# Single changes in a minibinder against a Bacillaceae minor capsid protein

Target sequence: MVKPIPKNLLIHTVTHEPYEEGGGWDEPESSEPVTIERVLVQPASALRRNSNADRIEAENVLFVDRANSSAFPDIKAKDTVKFDGKSHEVHKVNKQYAFGPKPHHIEVELV

Starting binder sequence: SSEDDEEFDEVLREAVERLERILEERDASDEIRKAATEAFPSYWDDLSDLKDVISPGSLRILLFQAVLKVVREAKKNA

Modelled complex:
């Protein structure tokens, strides 16, 4: 079994707000915003040794650990993540599987 | 692949080098250097096990966070 991301590295808190499917007009949302404690938000530049300007996709990456984060919502592209008083759009979600049908953790690229 | 394996090895080596560099740049006392150096291996072991579920770039991020954490804790306890 692959160990979870160590809890004491997960020093941030974010709020995940699902994007309203179906166009987002005056209908009730199907899910509520979720505050996720024990996550990590870091600059995405650290992901790449060799940055190509044509391939810059995100400013930040968010790590959410299934075991150690306070929640593990189904974050999707176009959703909003609020961090440090700012709203970020989810550009891409990378689900990382170890053993079994549920992800070990996810890496969320934020713009 | 063998390219990913080489990059993982480089990331792991970089983390140790960054720890040493930060301790030198901050002119850490022998006590702080010892505490940080003794604390880092458990993070390194835990995080290196993630290479089956993580990219080298993501591992670099987590290891750098671990380096900062051990230095901060060593200084706090000194």
């Amino acid at each position: 079994m692959v160990k979870p991301i160590p809890k004491n590295l997960l020093i941030h808190t974010v709020t995940h707000e699902p994007y309203e499917e179906g166009g987002g007009w005056d209908e009730p949302e199907s899910s509520e915003p979720v505050t996720i404690e024990r996550v990590l938000v870091q600059p995405a530049s650290a992901l790449r040794r060799n940055s190509n300007a044509d391939r810059i996709e995100a400013e930040n990456v968010l790590f959410v650990d299934r075991a150690n984060s306070s929640a593990f919502p189904d974050i999707k592209a176009k959703d909003t993540v609020k961090f440090d008083g700012k709203s970020h759009e989810v550009h891409k979600v990378n689900k990382q599987y170890a053993f079994g049908p549920k992800p070990h953790h996810i890496e969320v690229e934020l713009v | 692949s063998s390219e990913d394996d080489e990059e993982f090895d480089e990331v792991l080596r970089e983390a140790v080098e960054r720890l040493e560099r930060i301790l030198e740049e901050r002119d850490a006392s022998d006590e702080i250097r010892k505490a940080a150096t003794e604390a880092f291996p458990s993070y390194w072991d835990d995080l290196s096990d993630l290479k089956d579920v993580i990219s080298p770039g993501s591992l670099r991020i987590l290891l750098f966070q671990a380096v900062l954490k051990v230095v901060r804790e060593a200084k706090k306890n000194a």

The target was a minor capsid protein from Bacillaceae, or possibly one domain of it, and the binder was a helical protein of 78 residues. In the starting model, binder helix 3 lay across target strand residues Leu40, Gln42, Phe63 and Glu107. Helix 2 met the target's N-terminal segment, from Val2 to Leu9, as well as Ala98 and His104, while helix 1 reached target Arg49.

All structures and binding outcomes described here were computed, and none was measured. Each mutant was made from, and compared with, the best design at that point, called the template.

## 1. I61N

The change I61N, in helix 3, was strongly disfavored by the calculation. Binder Ile61 had nestled among target Gln42, Ala46, Leu47 and Phe63, whereas asparagine made only a backbone hydrogen bond with Gln42. Binder Ile54 also parted from target His105. A polar amide was probably a poor cover for this largely hydrophobic patch.

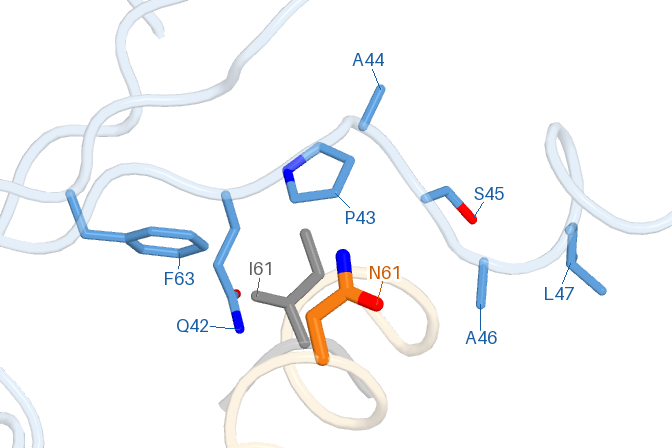
I61N, with the old side chain in gray, the new one in orange and target residues, including Gln42, Ala46, Leu47 and Phe63, in blue. Dashes in these pictures mark polar contacts in a single prediction; the discussion ignores those that don't recur across predictions.

## 2. A66V

The calculation disfavored A66V, further along helix 3. Alanine and valine both rested against target Leu9, so the larger side chain found no new partner. The contacts did not explain the result, although valine's β-branch generally suits a helix less well than alanine's methyl group.

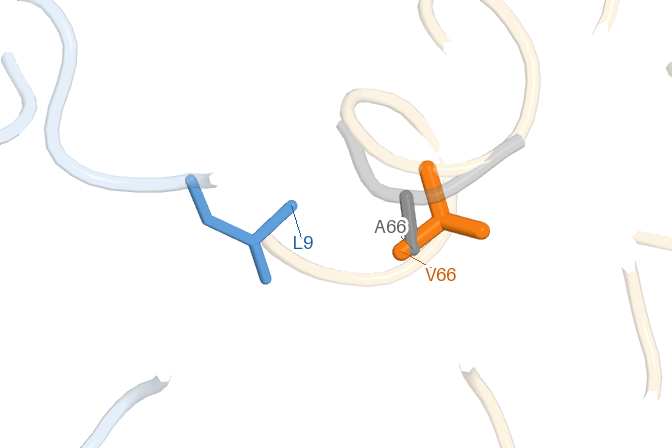
A66V beside target Leu9.

## 3. E10D

E10D, in helix 1, was neutral, and the template was kept. Binder Glu10 had formed a salt bridge with target Arg49, but the shorter aspartate held no lasting contact with the target. That ion pair apparently contributed little, or its loss was offset as binder Arg60 moved away from the like charge of target Arg49.

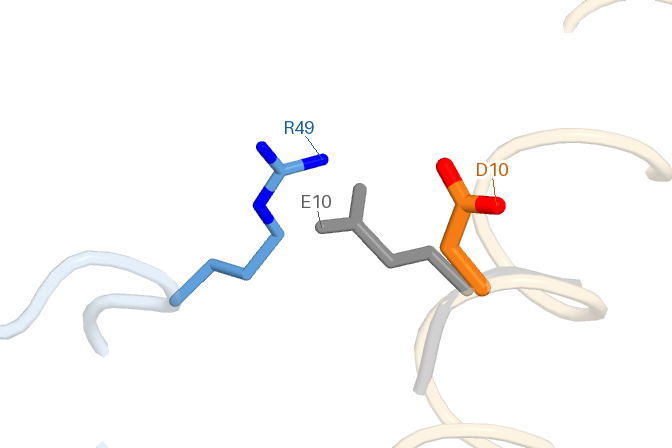
E10D with target Arg49.

## 4. L62Q

The helix 3 mutant L62Q was heavily disfavored. Binder Leu62 had sat against target Ile5 and Phe63, and with glutamine the binder could not be placed reliably, leaving no new contacts to interpret. A likely cause was the cost of burying an amide against side chains that offer it no hydrogen bonds.

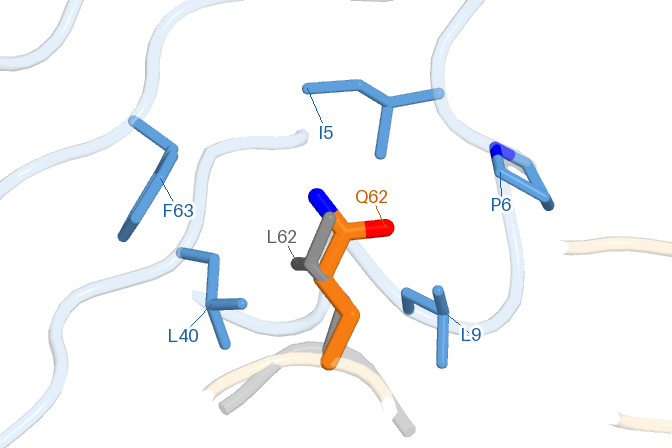
L62Q with target Ile5, Pro6, Leu9, Leu40 and Phe63.

## 5. K69Q

K69Q, in helix 3, was favored by the calculation and became the template. Binder Lys69 had leaned on target Asn8, while glutamine only grazed Asn8 and Leu9. Elsewhere, binder Val53 gained a contact with target Gln96. The local contacts gave no clear reason for the gain, though a neutral amide may be easier to accommodate than a charge near target Leu9.

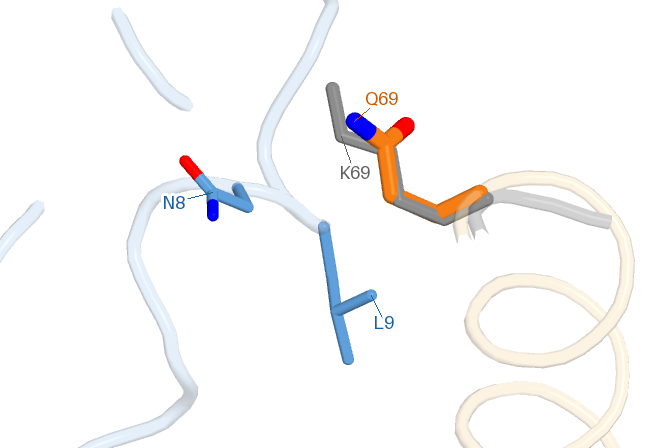
K69Q next to target Asn8 and Leu9.

## 6. G57R

The change G57R, early in helix 3, was disfavored. Binder Gly57 had lain just within reach of target Ala46 and Leu47, and arginine made only glancing contact with target Ala44 and Glu109. Binder Val53 lost target Gln96, and binder Arg60 left target Arg49. The long side chain seemed to disturb the fit without adding a firm interaction.

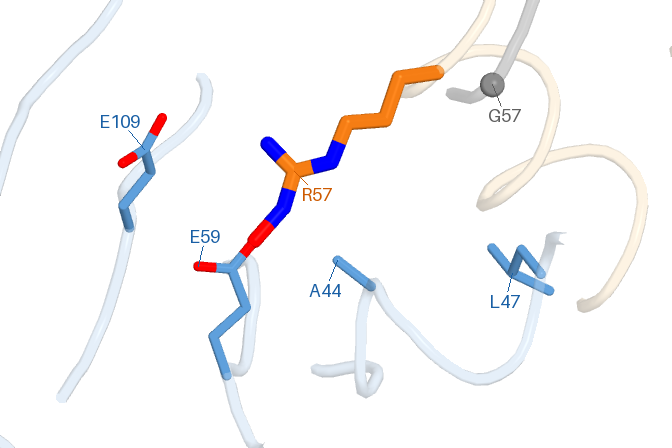
G57R with target Ala44, Leu47, Glu59 and Glu109.

## 7. L47K

In helix 2, the calculation disfavored L47K. Binder Leu47 had covered target Pro6 and Leu9, but lysine found no stable partner. The salt bridge from binder Asp46 to target Lys3 disappeared, as did the contact of binder Val53 with target Gln96. A charge facing this nonpolar surface probably loosened the seating of the helix.

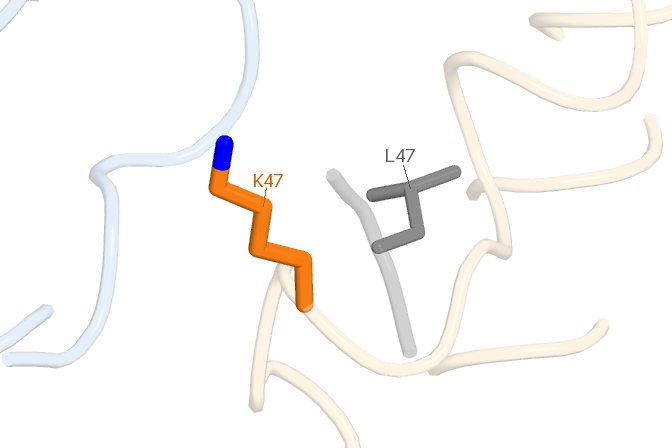
L47K, with the old binder superimposed on the new pose and no target residue near enough to draw.

## 8. L47F

L47F, at the same binder position, was also disfavored. Phenylalanine met target Pro6 and Leu9 as leucine had, but binder Val53 again lost target Gln96. Together with the lysine mutant, this suggested that the position needed leucine's size and shape as well as its nonpolar character.

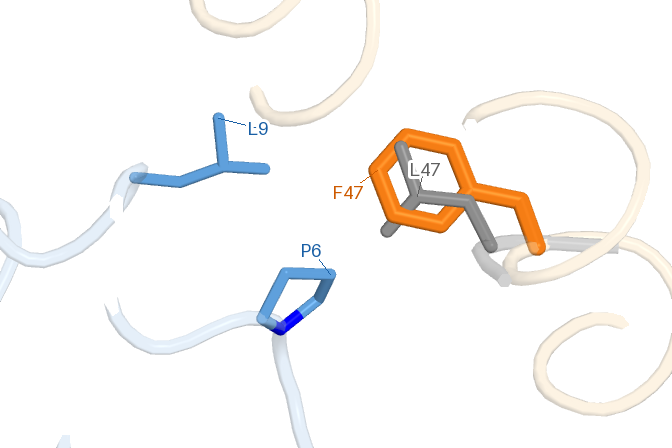
L47F against target Pro6 and Leu9.

## 9. V53I

The calculation favored V53I, at the end of helix 2, and it joined K69Q in the template. Valine had touched target Val2, Gln96, Ala98 and His104. Isoleucine kept Ala98 and His104 and exchanged the others for target Tyr97, while binder Ile54 left target His105. The extra carbon may have filled the space along these target loop residues more closely.

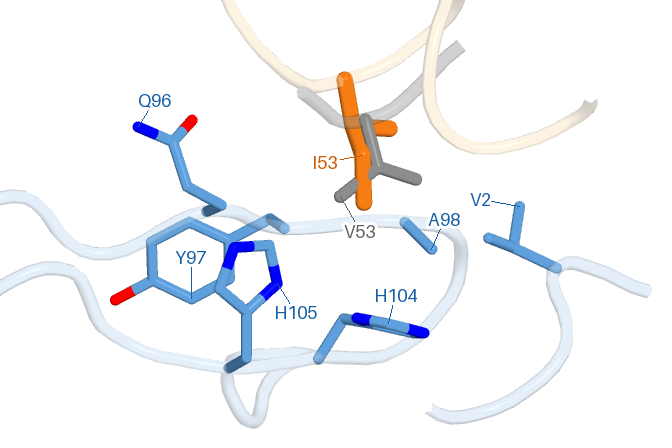
V53I among target Val2, Gln96, Tyr97, Ala98, His104 and His105.

## 10. R60K

R60K, in helix 3, was neither favored nor disfavored and was not carried forward. In this template, binder Arg60 donated a hydrogen bond to the backbone of target Arg48. Lysine merely brushed target Ala46, and binder Ile53 lost target Tyr97. The hydrogen bond therefore appeared dispensable, at least while a long, positively charged side chain remained.

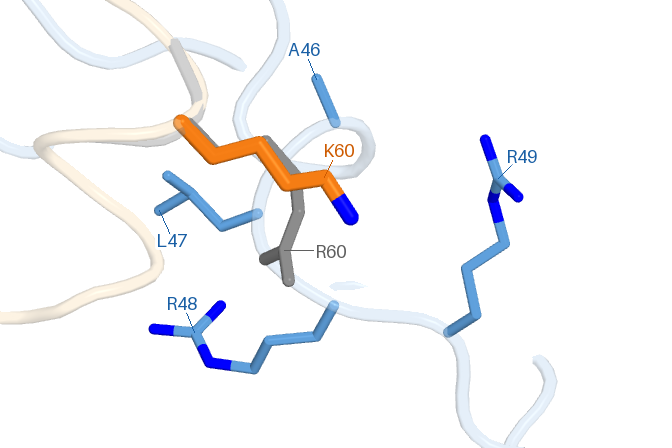
R60K with target Ala46, Leu47, Arg48 and Arg49.

## 11. R60I

The mutant R60I was disfavored by the calculation. Isoleucine traded the hydrogen bond to the target Arg48 backbone for a nonpolar contact with target Leu47. Since lysine had lost that bond without penalty, the cost more plausibly came from replacing a flexible, charged side chain with a β-branched hydrophobic one.

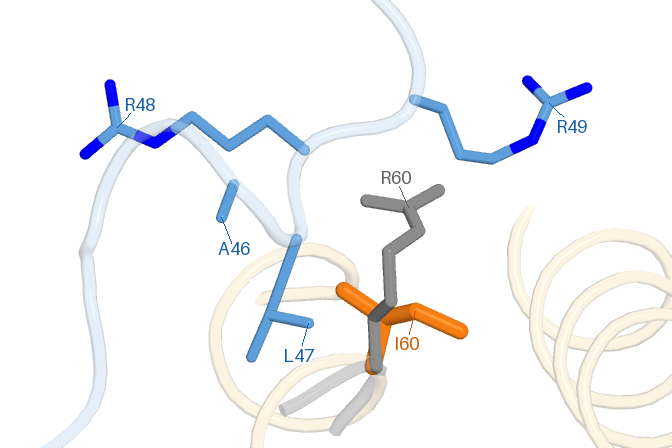
R60I alongside target Ala46, Leu47, Arg48 and Arg49.

## 12. L62M

The calculation disfavored L62M in helix 3. Methionine retained leucine's partners, target Ile5 and Phe63, but binder Asp46, Ile53 and Ile54 separated from target Pro6, Tyr97 and Gln96, respectively. Unlike glutamine, this nonpolar replacement preserved a defined binding pose, yet branched leucine seemed to seat the rest of the interface better than either linear side chain.

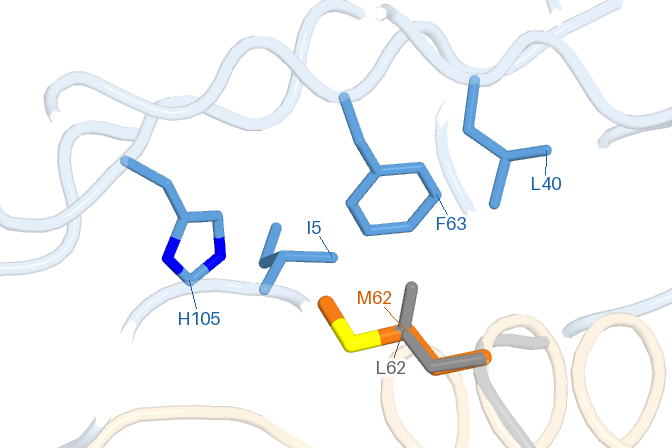
L62M with target Ile5, Leu40, Phe63 and His105.

## 13. D45E

D45E, in helix 2, made no appreciable difference, so the template stood. Both acids had only marginal contact with target Lys3, and neighboring binder Asp46 lost its contact with target Pro6. The longer reach of glutamate produced no salt bridge, consistent with a position at the rim of the interface.

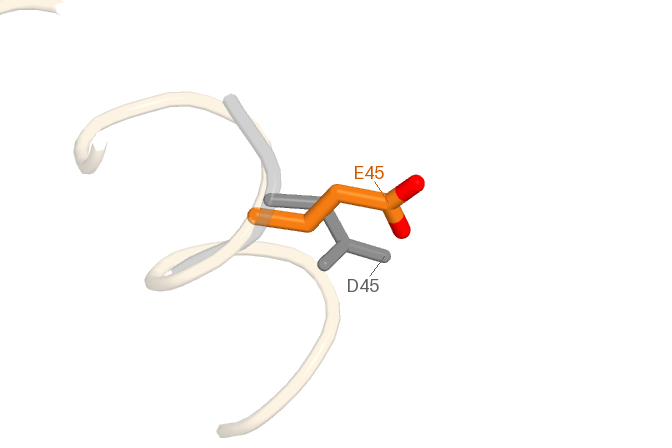
D45E, with no target residue close enough to appear.

## 14. G57F

The helix 3 change G57F was disfavored. Where glycine had only skimmed target Ala46 and Leu47, phenylalanine settled against Leu47, but binder Ile61 lost target Ala46. Both arginine and phenylalanine thus cost a nearby binder residue a contact, which suggested that bulk was unwelcome here whether charged or aromatic.

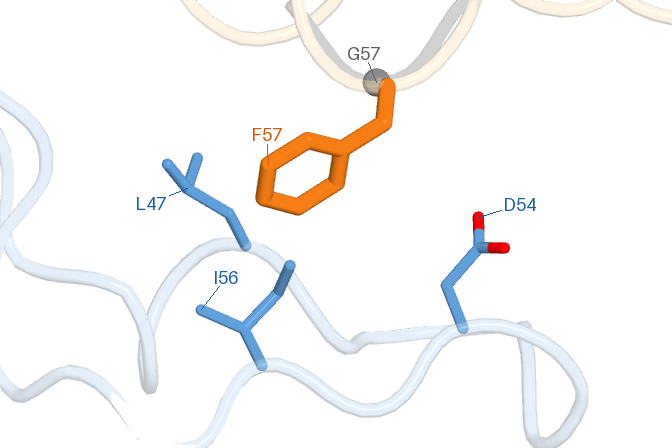
G57F with target Leu47, Asp54 and Ile56.

## 15. S58H

The calculation was indifferent to S58H, in helix 3, and serine stayed. Histidine preserved serine's contact with target Phe63 and hydrogen bond to target Glu107, and added packing against target Leu47 and Glu107. Binder Ile53 lost target Tyr97. Either polar side chain seemed able to serve the carboxylate, with no net benefit from the larger one.

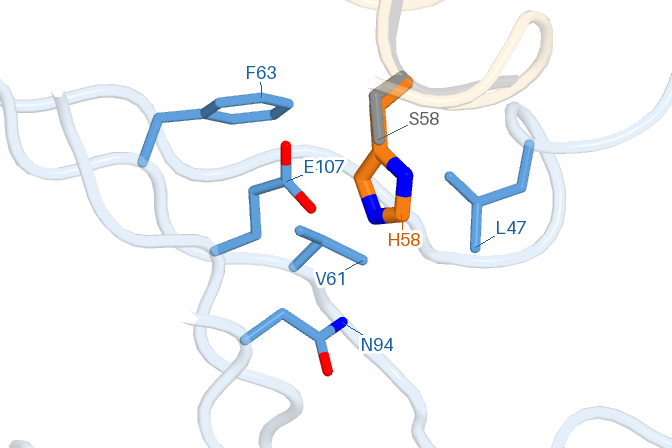
S58H among target Leu47, Val61, Phe63, Asn94 and Glu107.

## 16. I53S

I53S, in helix 2, was disfavored by the calculation. Serine replaced isoleucine's packing against target Tyr97, Ala98 and His104 with a hydrogen bond to the Tyr97 backbone. Binder Leu50 reached target His104 and binder Glu10 paired with target Arg49, while binder Asp46 left target Pro6. With isoleucine preferred to both valine and serine, nonpolar bulk appeared to matter more here than a hydrogen bond.

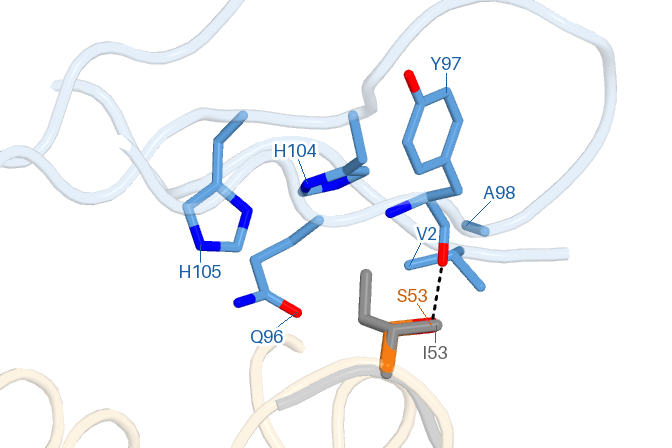
I53S with target Val2, Gln96, Tyr97, Ala98, His104 and His105.

## 17. D45N

The change D45N, in helix 2, was neutral and was not adopted. Asparagine, like aspartate, stayed at the fringe of target Lys3, and no other contact shifted. As neither lengthening the side chain nor removing its charge mattered, binder Asp45 probably added little to predicted binding.

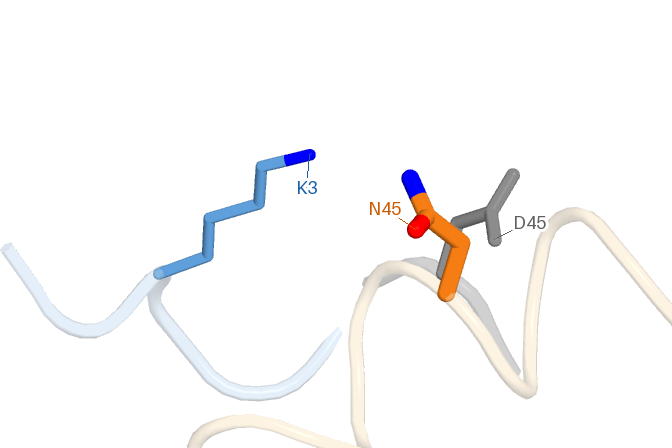
D45N near target Lys3.

## 18. Y43M

Y43M, in helix 2, came out about level with the template, which was retained. Binder Tyr43 had spanned target Pro6, Asn8 and Leu9 and hydrogen-bonded to Asn8, whereas methionine kept only Leu9. Binder Asp46 lost its packing against target Lys3 and Pro6, and binder Ile53 gained target Val2. Covering target Leu9 may have been the main role of this position.

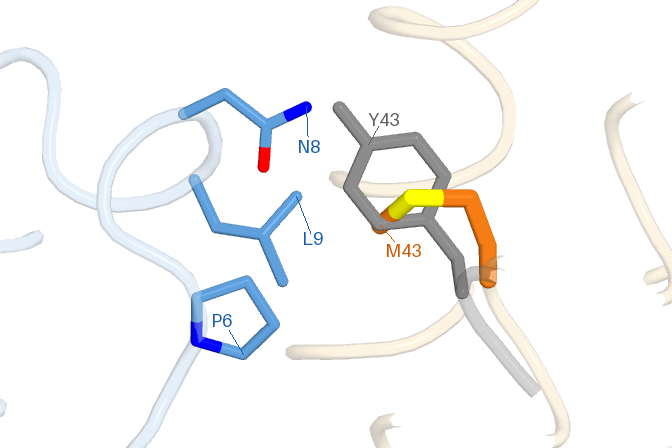
Y43M beside target Pro6, Asn8 and Leu9.

## 19. I54S

The calculation neither favored nor disfavored I54S, in the loop between helices 2 and 3, and isoleucine was kept. Its contact with target Gln96 gave way to a serine hydrogen bond with target Glu107. Binder Glu10 formed a salt bridge with target Arg49, and binder Ile53 replaced binder Leu50 against target Val2. These gains and losses may have roughly cancelled.

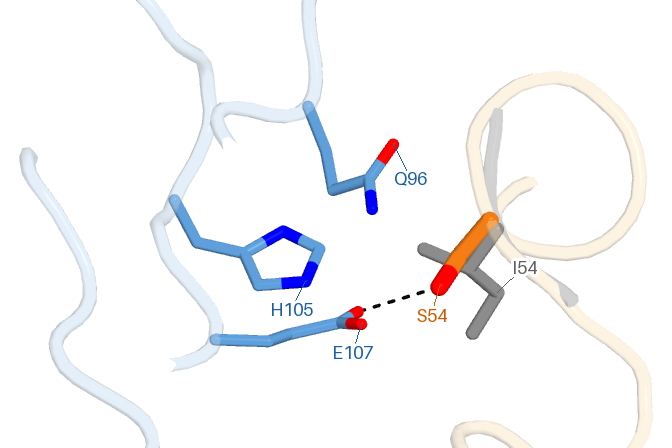
I54S with target Gln96, His105 and Glu107.

## Final design and preferences of the target

The best design carried K69Q and V53I. It was strongly favored by the calculation over the starting binder, and its interface was predicted with confidence.

Final binder sequence: SSEDDEEFDEVLREAVERLERILEERDASDEIRKAATEAFPSYWDDLSDLKDIISPGSLRILLFQAVLQVVREAKKNA

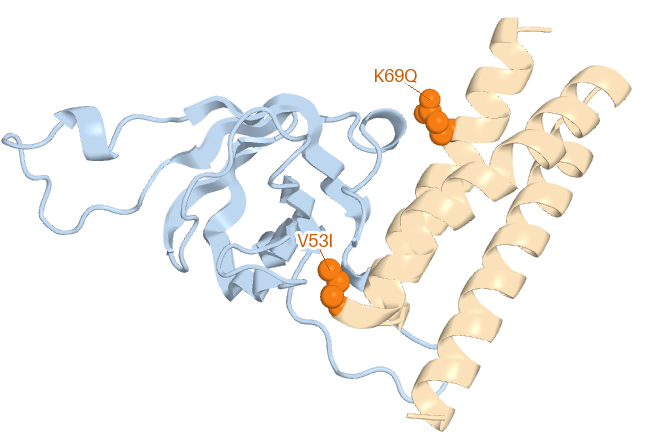
The final complex, with the target in pale blue, the binder in pale orange and the side chains changed by V53I and K69Q as orange spheres.

The predictions favored an interface carried by well-fitted aliphatic side chains. In helix 3, binder Ile61 and Leu62 covered the patch around target Phe63, and polar amides at these positions brought the largest penalties. In helix 2, leucine was preferred at binder position 47, against target Pro6 and Leu9, and isoleucine at position 53, against target Tyr97, Ala98 and His104.

Around this core, the predictions favored keeping binder Gly57 and Ala66 small, a flexible positive residue at position 60, and glutamine over lysine at position 69, which in the final model rested on target Asn8 and Leu9. Serine or histidine at binder position 58 could bond to target Glu107, and binder positions 10, 43, 45 and 54 tolerated the changes tried. Binder Gln65 hydrogen-bonded to target Gln42 but was never varied.

The changes to avoid, by these predictions, were polar or charged side chains in the hydrophobic core, bulk at binder position 57, and nonpolar replacements such as Phe47, Met62 or Val66 in the binder, which met the same target partners with a different shape.